# Side-chain replacements in a minibinder against a DUF2442 protein

The target was a DUF2442 domain-containing protein from Bacteroidota.

Target sequence: MSTLDKTSDNKIINKRSKDPFDRLIFEKGLRATEIMVNKKLRTMVVLLNNGIVIKVPIDLYNGLKNATQEQLNKWELISGGVGIHWKSLNEDLSLKGLIKESVMASALNRLEGKTKGELSIF

Starting binder sequence: MSEEEELREAKSIMKEILHRVFNVSGGGPVFSPEETIDIRAIAKWLAKEFLEERKERKRRREKQ

Predicted starting complex, target first:
């Protein structure tokens, strides 16, 4: 449900098409379970309950890249792992967004070569 | 390469990645065997989204 108001003729079709990642998360229970973040390495690792690992360069997010390690450590899982929240940084990351962006970054890397500083999914 | 070739290649790459995402070892299956995931349909949908994102990135680069 990314854009509701762009084109009225296509709005019904796009709105009713189920995003398969929504099914994974909300019907089948895919969740983030653990976050490991390291300021010195400038990297966050998100572990999912099905064994998937997402590597997240923190520099991609303005709210994270200038944070201290202490601030980065104070993360909370939203709704059991549908998202990640840092109250002291006013930053939220959704699991759906992380998965989709990491898949897109992987495809871009495969087509155009390695892109440093992009999300990765393993 | 042509846009048709790019779409075909993007679909192939998306299929490969999605097989890993949906079937990663070490965890249980996200879908049961009776709930077959149509990886081809998902790959087609994501490949179209991917190519739109590439066009948007090219427009931003050309403005810089």
């Amino acid at each position: 449900m990314s854009t509701l108001d762009k084109t009225s003729d296509n709005k019904i079709i796009n709105k009713r098409s189920k995003d398969p990642f929504d099914r994974l998360i909300f019907e089948k229970g895919l969740r983030a379970t653990e976050i490991m973040v390291n300021k010195k390495l400038r990297t966050m690792v998100v572990l999912l309950n099905n064994g998937i690992v997402i590597k997240v360069p923190i520099d991609l997010y303005n709210g994270l890249k200038n944070a201290t390690q202490e601030q980065l450590n104070k993360w909370e899982l939203i709704s059991g792992g549908v998202g990640i929240h840092w109250k002291s940084l006013n930053e939220d990351l959704s699991l759906k967004g992380l998965i989709k962006e990491s898949v897109m970054a992987s495809a871009l890397n495969r087509l155009e070569g390695k892109t440093k500083g992009e999300l990765s999914i393993f | 390469m042509s846009e048709e070739e790019e779409l075909r290649e993007a679909k192939s790459i998306m299929k490969e990645i999605l097989h890993r995402v949906f079937n990663v070892s070490g965890g249980g299956p996200v879908f049961s065997p009776e709930e077959t995931i149509d990886i081809r349909a998902i790959a087609k949908w994501l490949a179209k989204e991917f190519l739109e994102e590439r066009k948007e990135r090219k427009r931003r680069r050309e403005k810089q």

Everything said here about structure and binding comes from computational prediction, not from measurement.

## 1. F50R

The F50R variant's predicted affinity sank below that of the starting design, our first baseline. The replacement put a flexible, positively charged side chain in place of an aromatic ring on the binder's second helix. Neither sequence docked convincingly, so the loss could not be traced to a contact.

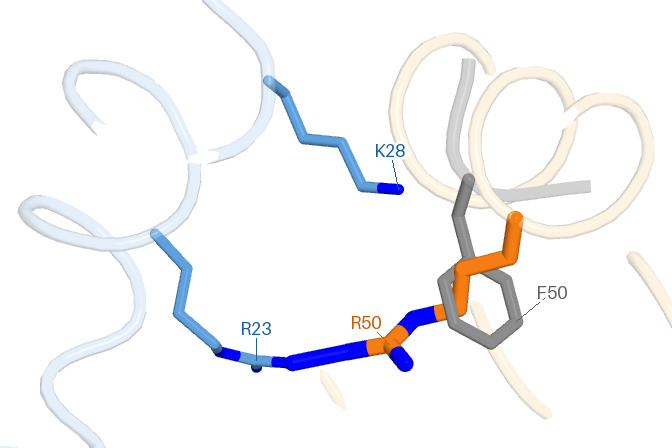
F50R near target Arg23 and Lys28, with the old binder laid onto the new pose, the old side chain gray, the new one orange and target residues blue. In every panel, a dashed line is a polar contact in that particular model; the text counts only contacts that most of the models share.

## 2. V30L and E49T

Incorporating V30L and E49T was predicted to leave affinity about the same. The first enlarged a hydrophobic side chain in the binder's loop, and the second removed a negative charge from its second helix. The binding mode remained unresolved, and neither was kept.

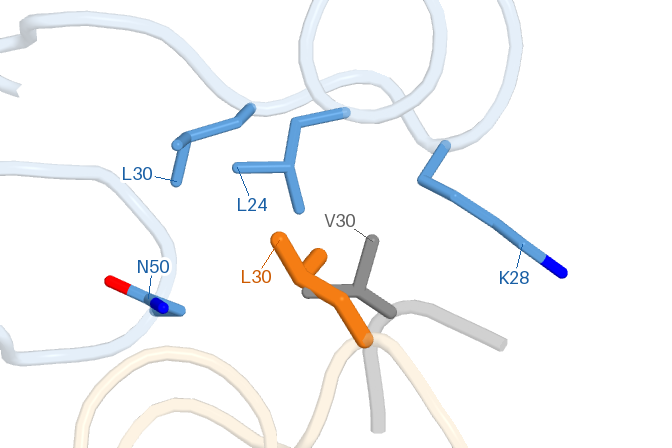
V30L with target Leu24, Lys28, Leu30 and Asn50.

## 3. V24Y

What V24Y did to modelled binding was leave it much as it was. Tyrosine offered the binder's loop a broad ring and a hydroxyl group, but the complex still had no reliable geometry. Valine stayed.

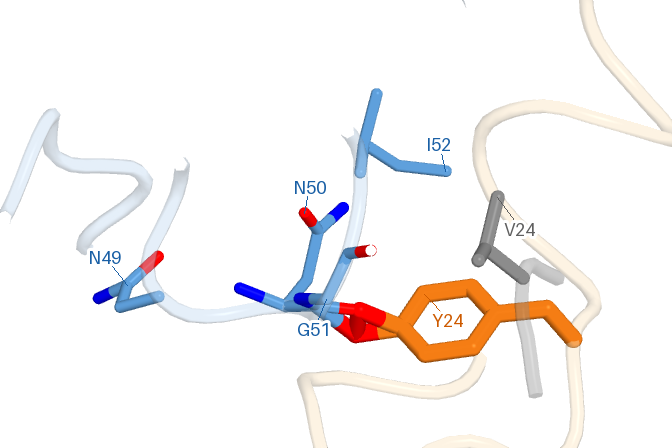
V24Y beside target Asn49, Asn50, Gly51 and Ile52.

## 4. L18E and V21I

The variant with L18E and V21I was a weaker predicted binder than the baseline. Both lay in the binder's first helix. Trading leucine for a carboxylate was chemically more drastic than adding one carbon to valine, but with paired replacements and no trustworthy pose, neither could be blamed.

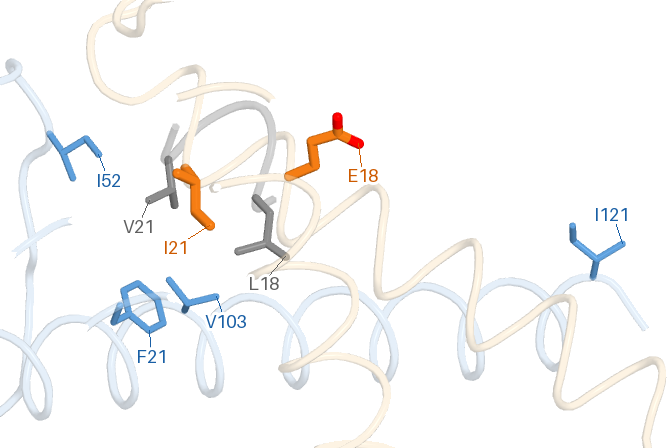
L18E and V21I with target Phe21, Ile52, Val103 and Ile121.

## 5. M14Y

In silico, the M14Y variant's affinity declined relative to the baseline. A pliable methionine in the binder's first helix had become a bulky, rigid ring. That may have been harder to accommodate, although the docking was too uncertain to show it.

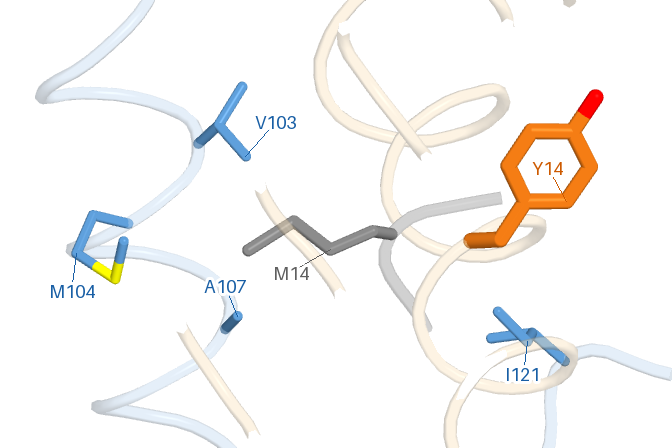
M14Y with target Val103, Met104, Ala107 and Ile121.

## 6. A10M

As for A10M, the binder ended up binding worse in the prediction. Methionine added a long hydrophobic side chain to the first helix where there had been only a methyl group. No dependable contacts were available to explain the drop.

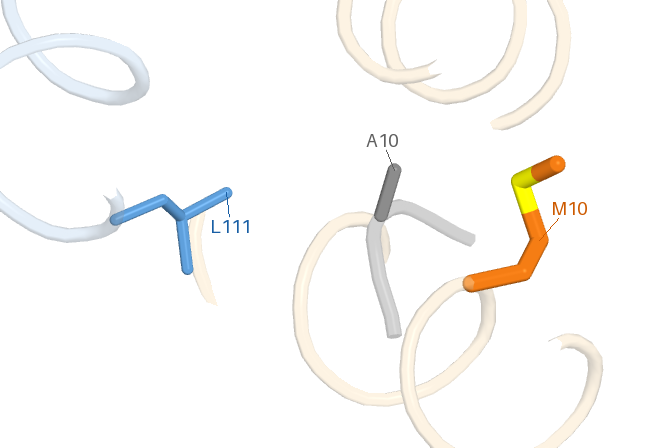
A10M near target Leu111.

## 7. A10L

The A10L variant's computed affinity also fell below the baseline, again without a settled pose. Since both a straight and a branched side chain had fared worse than alanine, binder position 10 may have preferred a small residue. The starting design remained the baseline.

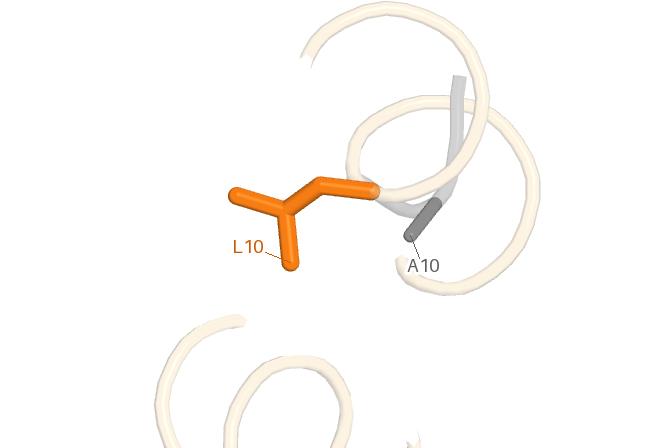
A10L with the old binder laid onto the new pose and no target residue close enough to draw.

## 8. F31Y and I42F

Incorporating F31Y and I42F made little difference to predicted affinity. Contacts could, however, be read in this variant. Phe42, on the binder's second helix, lay against target Pro20, Phe21 and Leu24, a nonpolar patch chemically suited to a ring, while Tyr31 in the loop found no lasting partner. With no net gain, the pair was dropped.

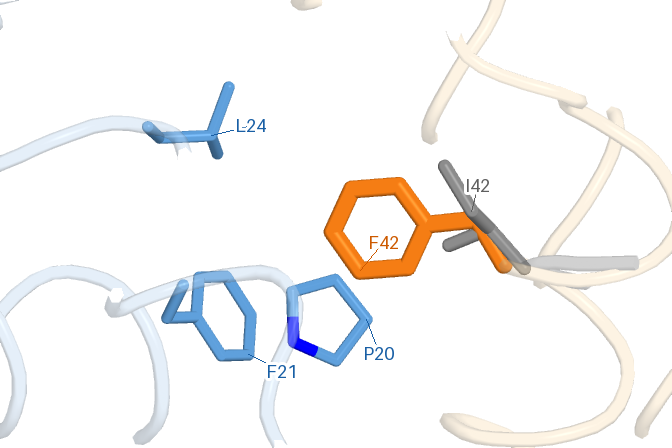
I42F with target Pro20, Phe21 and Leu24.

## 9. L46Y and R57W

What L46Y and R57W did to computed binding was leave it roughly unchanged. Both placed large aromatics on the binder's second helix, the tryptophan at the cost of a positive charge. The extra ring surface did not produce a well-defined complex, and neither was retained.

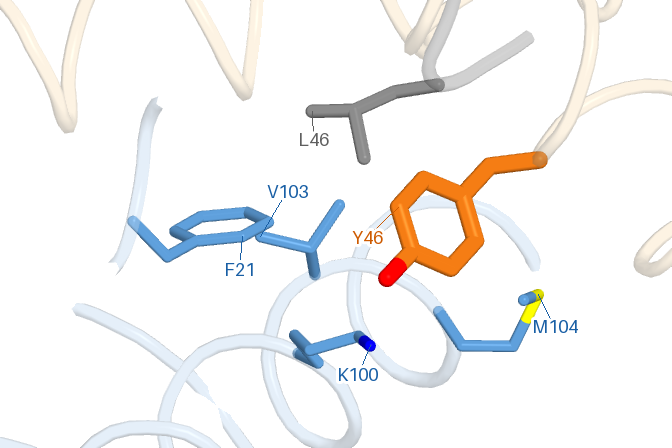
L46Y with target Phe21, Lys100, Val103 and Met104.

## 10. E16G and L46F

The variant with E16G and L46F was predicted to bind more weakly than the baseline. Glycine removed a charge from the binder's first helix and tends to loosen helices, while phenylalanine added bulk to the second. Either could have mattered, and the uncertain pose did not distinguish them.

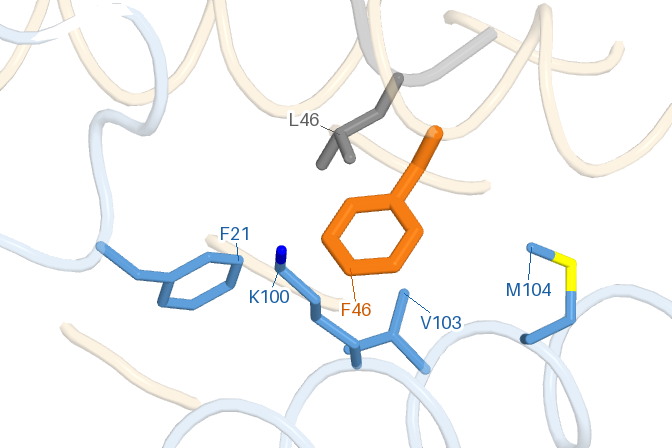
L46F with target Phe21, Lys100, Val103 and Met104.

## 11. F50L

In silico, the F50L variant's affinity improved greatly over the baseline. The binder now took up a defined position, with its Leu50 nestled against Met104, Ala107, Leu108 and Leu111 along one face of a target helix.

I would infer that this nonpolar surface suited a medium-sized aliphatic side chain. The original phenylalanine may have been too broad to seat properly, and the arginine tried earlier would have brought length and charge to a greasy site. F50L became the baseline.

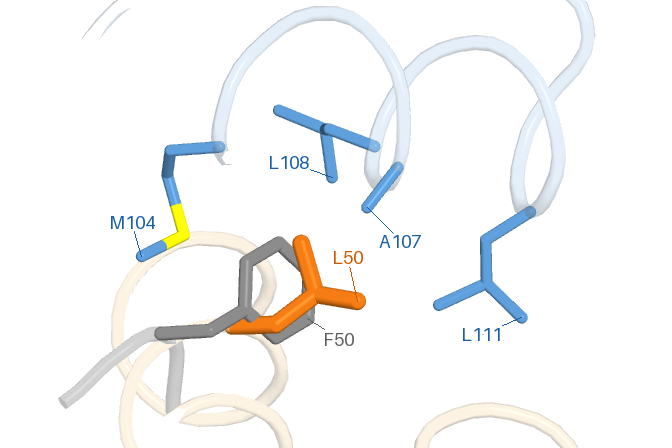
F50L with target Met104, Ala107, Leu108 and Leu111.

## 12. F31E and K63G

As for F31E and K63G, the binder ended up with worse predicted binding. Phe31 in its loop had rested on target Leu24 and Lys28, whereas glutamate made no persistent contact, even though it could in principle pair with lysine. Binder position 63, near the end of the second helix, had no stable contact before or after.

The pose shifted. Binder Ile37 reached target Leu24, and binder Trp45 reached target Asp19 and Pro20. However, binder Phe22 left target Pro20, binder Val30 lost its backbone hydrogen bond to target Lys28, and binder Glu35 lost its salt bridge to target Arg23. Removing the ring seemed the likelier cause, though it was not tested alone. The baseline stood.

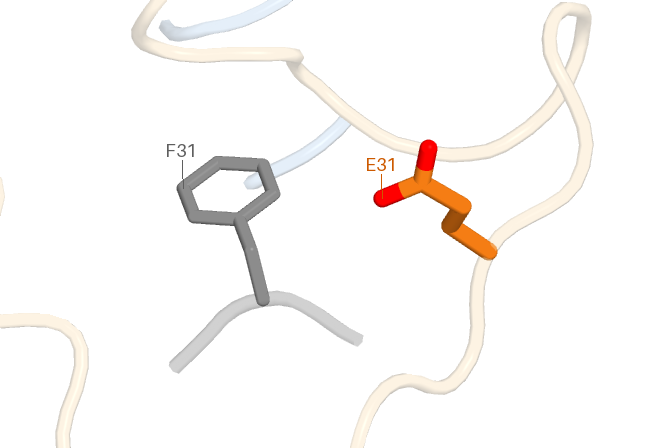
F31E with the old binder laid onto the new pose and no target residue near enough to show.

## 13. V21F and E49I

With V21F and E49I, predicted affinity stayed about level with the baseline. Binder Val21 had made a backbone hydrogen bond to target Asn50. Phenylalanine gave that up but reached a hydrophobic cluster of target Ile52, Ile54, Ile99 and Val103. Binder Ile49 leaned on target Met104, which glutamate had only grazed.

Elsewhere, salt bridges from binder Asp38 to target Arg23 and from binder Arg57 to target Glu118 disappeared, as did the contact of binder Arg54 with target Glu112. Gains and losses apparently cancelled, and the pair was not kept.

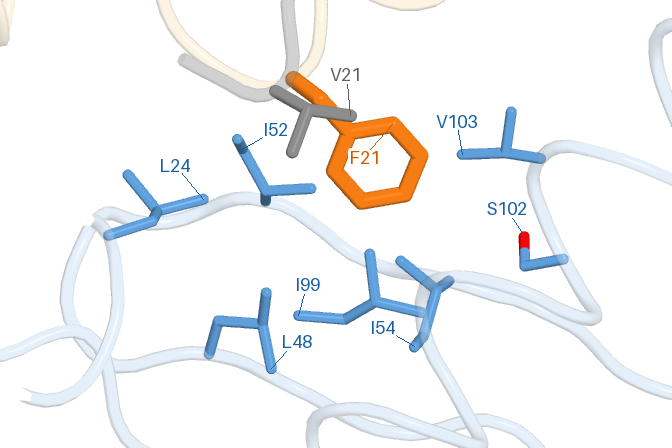
V21F among target residues including Ile52, Ile54, Ile99 and Val103.

## 14. R57M

Incorporating R57M left the expected affinity about the same. Arg57, late in the binder's second helix, had touched target Leu108 and formed a salt bridge with target Glu118, and methionine held neither. Binder Leu18 gained contact with target Val103, while binder Val30 lost its backbone hydrogen bond to target Lys28. The arginine's interactions may have been worth little, as is common for exposed charges at an interface's edge. The baseline kept Arg57.

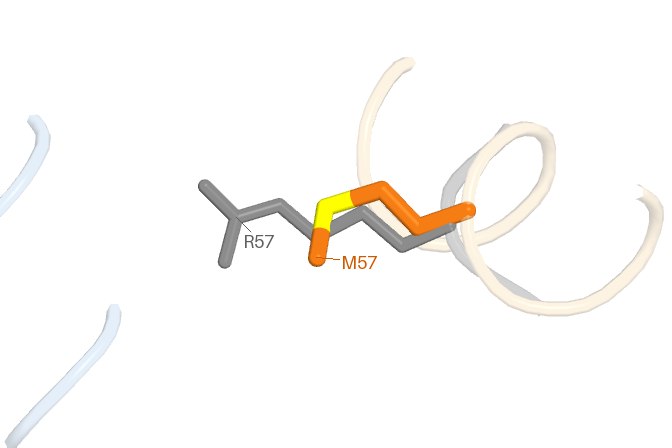
R57M with the old binder laid onto the new pose and no target residue within drawing range.

## 15. V21I and L46I

What V21I and L46I did to modelled binding was strengthen it. Unlike phenylalanine, isoleucine at binder position 21 preserved the backbone hydrogen bond to target Asn50 while also reaching target Ile54 and Ile99. Binder Leu46 had touched only target Phe21, and Ile46 added target Lys100, Val103 and Met104.

The pose adjusted, moving binder Leu18 from target Phe21 to Val103, and binder Phe22 from target Pro20 to Ile25 and Lys28. Binder Glu35 lost its salt bridge with target Arg23. Better nonpolar packing plausibly outweighed that loss, but the credit could not be divided, and V21I had earlier accompanied a decline when paired with L18E in the starting design. Both replacements entered the baseline.

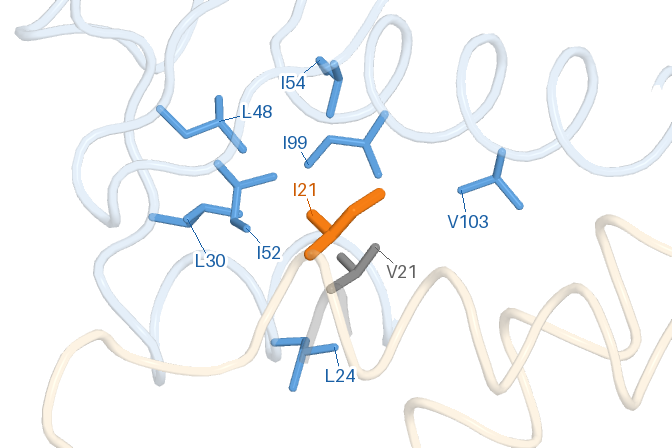
V21I among target residues including Leu48, Ile52, Ile54 and Ile99.

## 16. F22V and E49N

The variant with F22V and E49N was a far weaker predicted binder than the baseline, and it no longer docked in a definite way. Phe22, on the binder's first helix, had fitted among target Phe21, Leu24, Ile25, Lys28, Leu30 and Ile99, a site valine was probably too small to fill. Binder Glu49 had touched target Met104 and formed a salt bridge with target Lys100, which neutral asparagine could not reproduce.

I suspected the missing ring, because earlier variants lacking Glu49 had held level. Those had different backgrounds, though, so the salt bridge may also have counted. Both replacements were discarded.

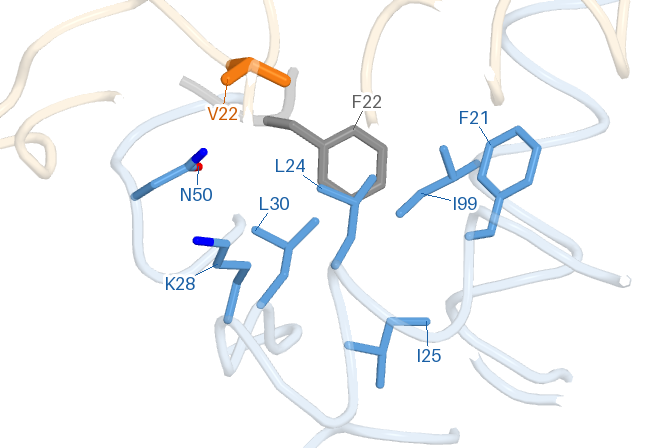
F22V with target residues including Phe21, Leu24, Ile25, Lys28, Leu30 and Ile99.

## 17. M14L

In silico, the M14L variant's affinity rose above the baseline. Binder Met14 had touched target Val103, Met104 and Ala107, and leucine kept only Val103 and Ala107, so added contact did not explain the gain. Leucine has less flexibility to lose on binding and may have fitted more snugly. A preference for a compact side chain would also agree with tyrosine's earlier decline. M14L was carried forward.

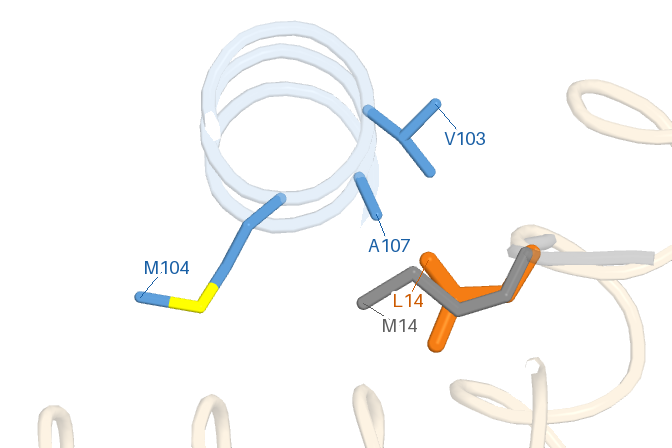
M14L with target Val103, Met104 and Ala107.

## 18. I13L and I17D

As for I13L and I17D, the binder ended up binding better in the prediction. On its first helix, Leu13 kept isoleucine's contacts with target Ala107, Arg110 and Leu111. Ile17 had lain on target Val103, Ser106 and Ala107; aspartate retained Val103 and formed a salt bridge with target Arg110.

Binder Glu49 and Glu53 gained packing against target Met104, and binder Glu34 moved away from the like-charged target Glu27. Binder Ala41 and Ile42 lost contact with target Pro20 and Leu24, respectively. The salt bridge was an attractive explanation, but leucine's greater helix propensity could also have helped. Both replacements were kept.

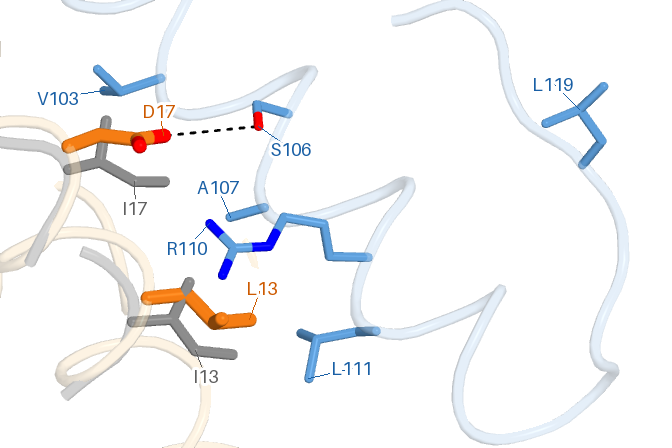
I13L and I17D with target Val103, Ser106, Ala107, Arg110 and Leu111.

## The final design and the target's preferences

The best design carried I13L, M14L, I17D, V21I, L46I and F50L. It had a confidently modelled interface and far better predicted binding than the start.

Final binder sequence: MSEEEELREAKSLLKEDLHRIFNVSGGGPVFSPEETIDIRAIAKWIAKELLEERKERKRRREKQ

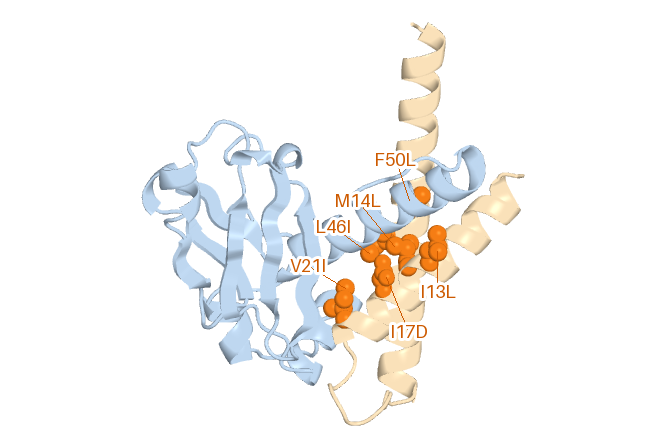
The whole final complex, with the target pale blue, the binder pale orange and side chains that differ from the start as orange spheres.

The predictions favored medium-sized aliphatic side chains against the target helix running from Ile99 to Leu111. Binder Leu50 gave the clearest single gain, followed by Leu14, while Leu13, Ile21 and Ile46 arrived in favorable pairs. Ile21 also reached target Ile54 and hydrogen-bonded through its backbone to target Asn50. The target's Pro20 to Leu30 stretch was covered by the binder's aromatic Phe22, Phe31 and Trp45, supported by Ile39 and Ile42.

Around this core, the modelled interface paired binder acids with target bases: Glu9 with Lys114, Glu16 and Asp17 with Arg110, Glu35 with Lys28, Asp38 with Arg23, and Glu49 with Lys100. Binder Arg57, finally paired with target Glu112, had appeared dispensable.

The predictions argued against phenylalanine or arginine at binder position 50 and, on the weaker evidence of poorly docked variants, against tyrosine at 14 or bulk at 10. Paired replacements also cautioned against shrinking binder Phe22 or making position 31 acidic. Overall, they favored closely fitting hydrophobic side chains at the center, with complementary charges around them.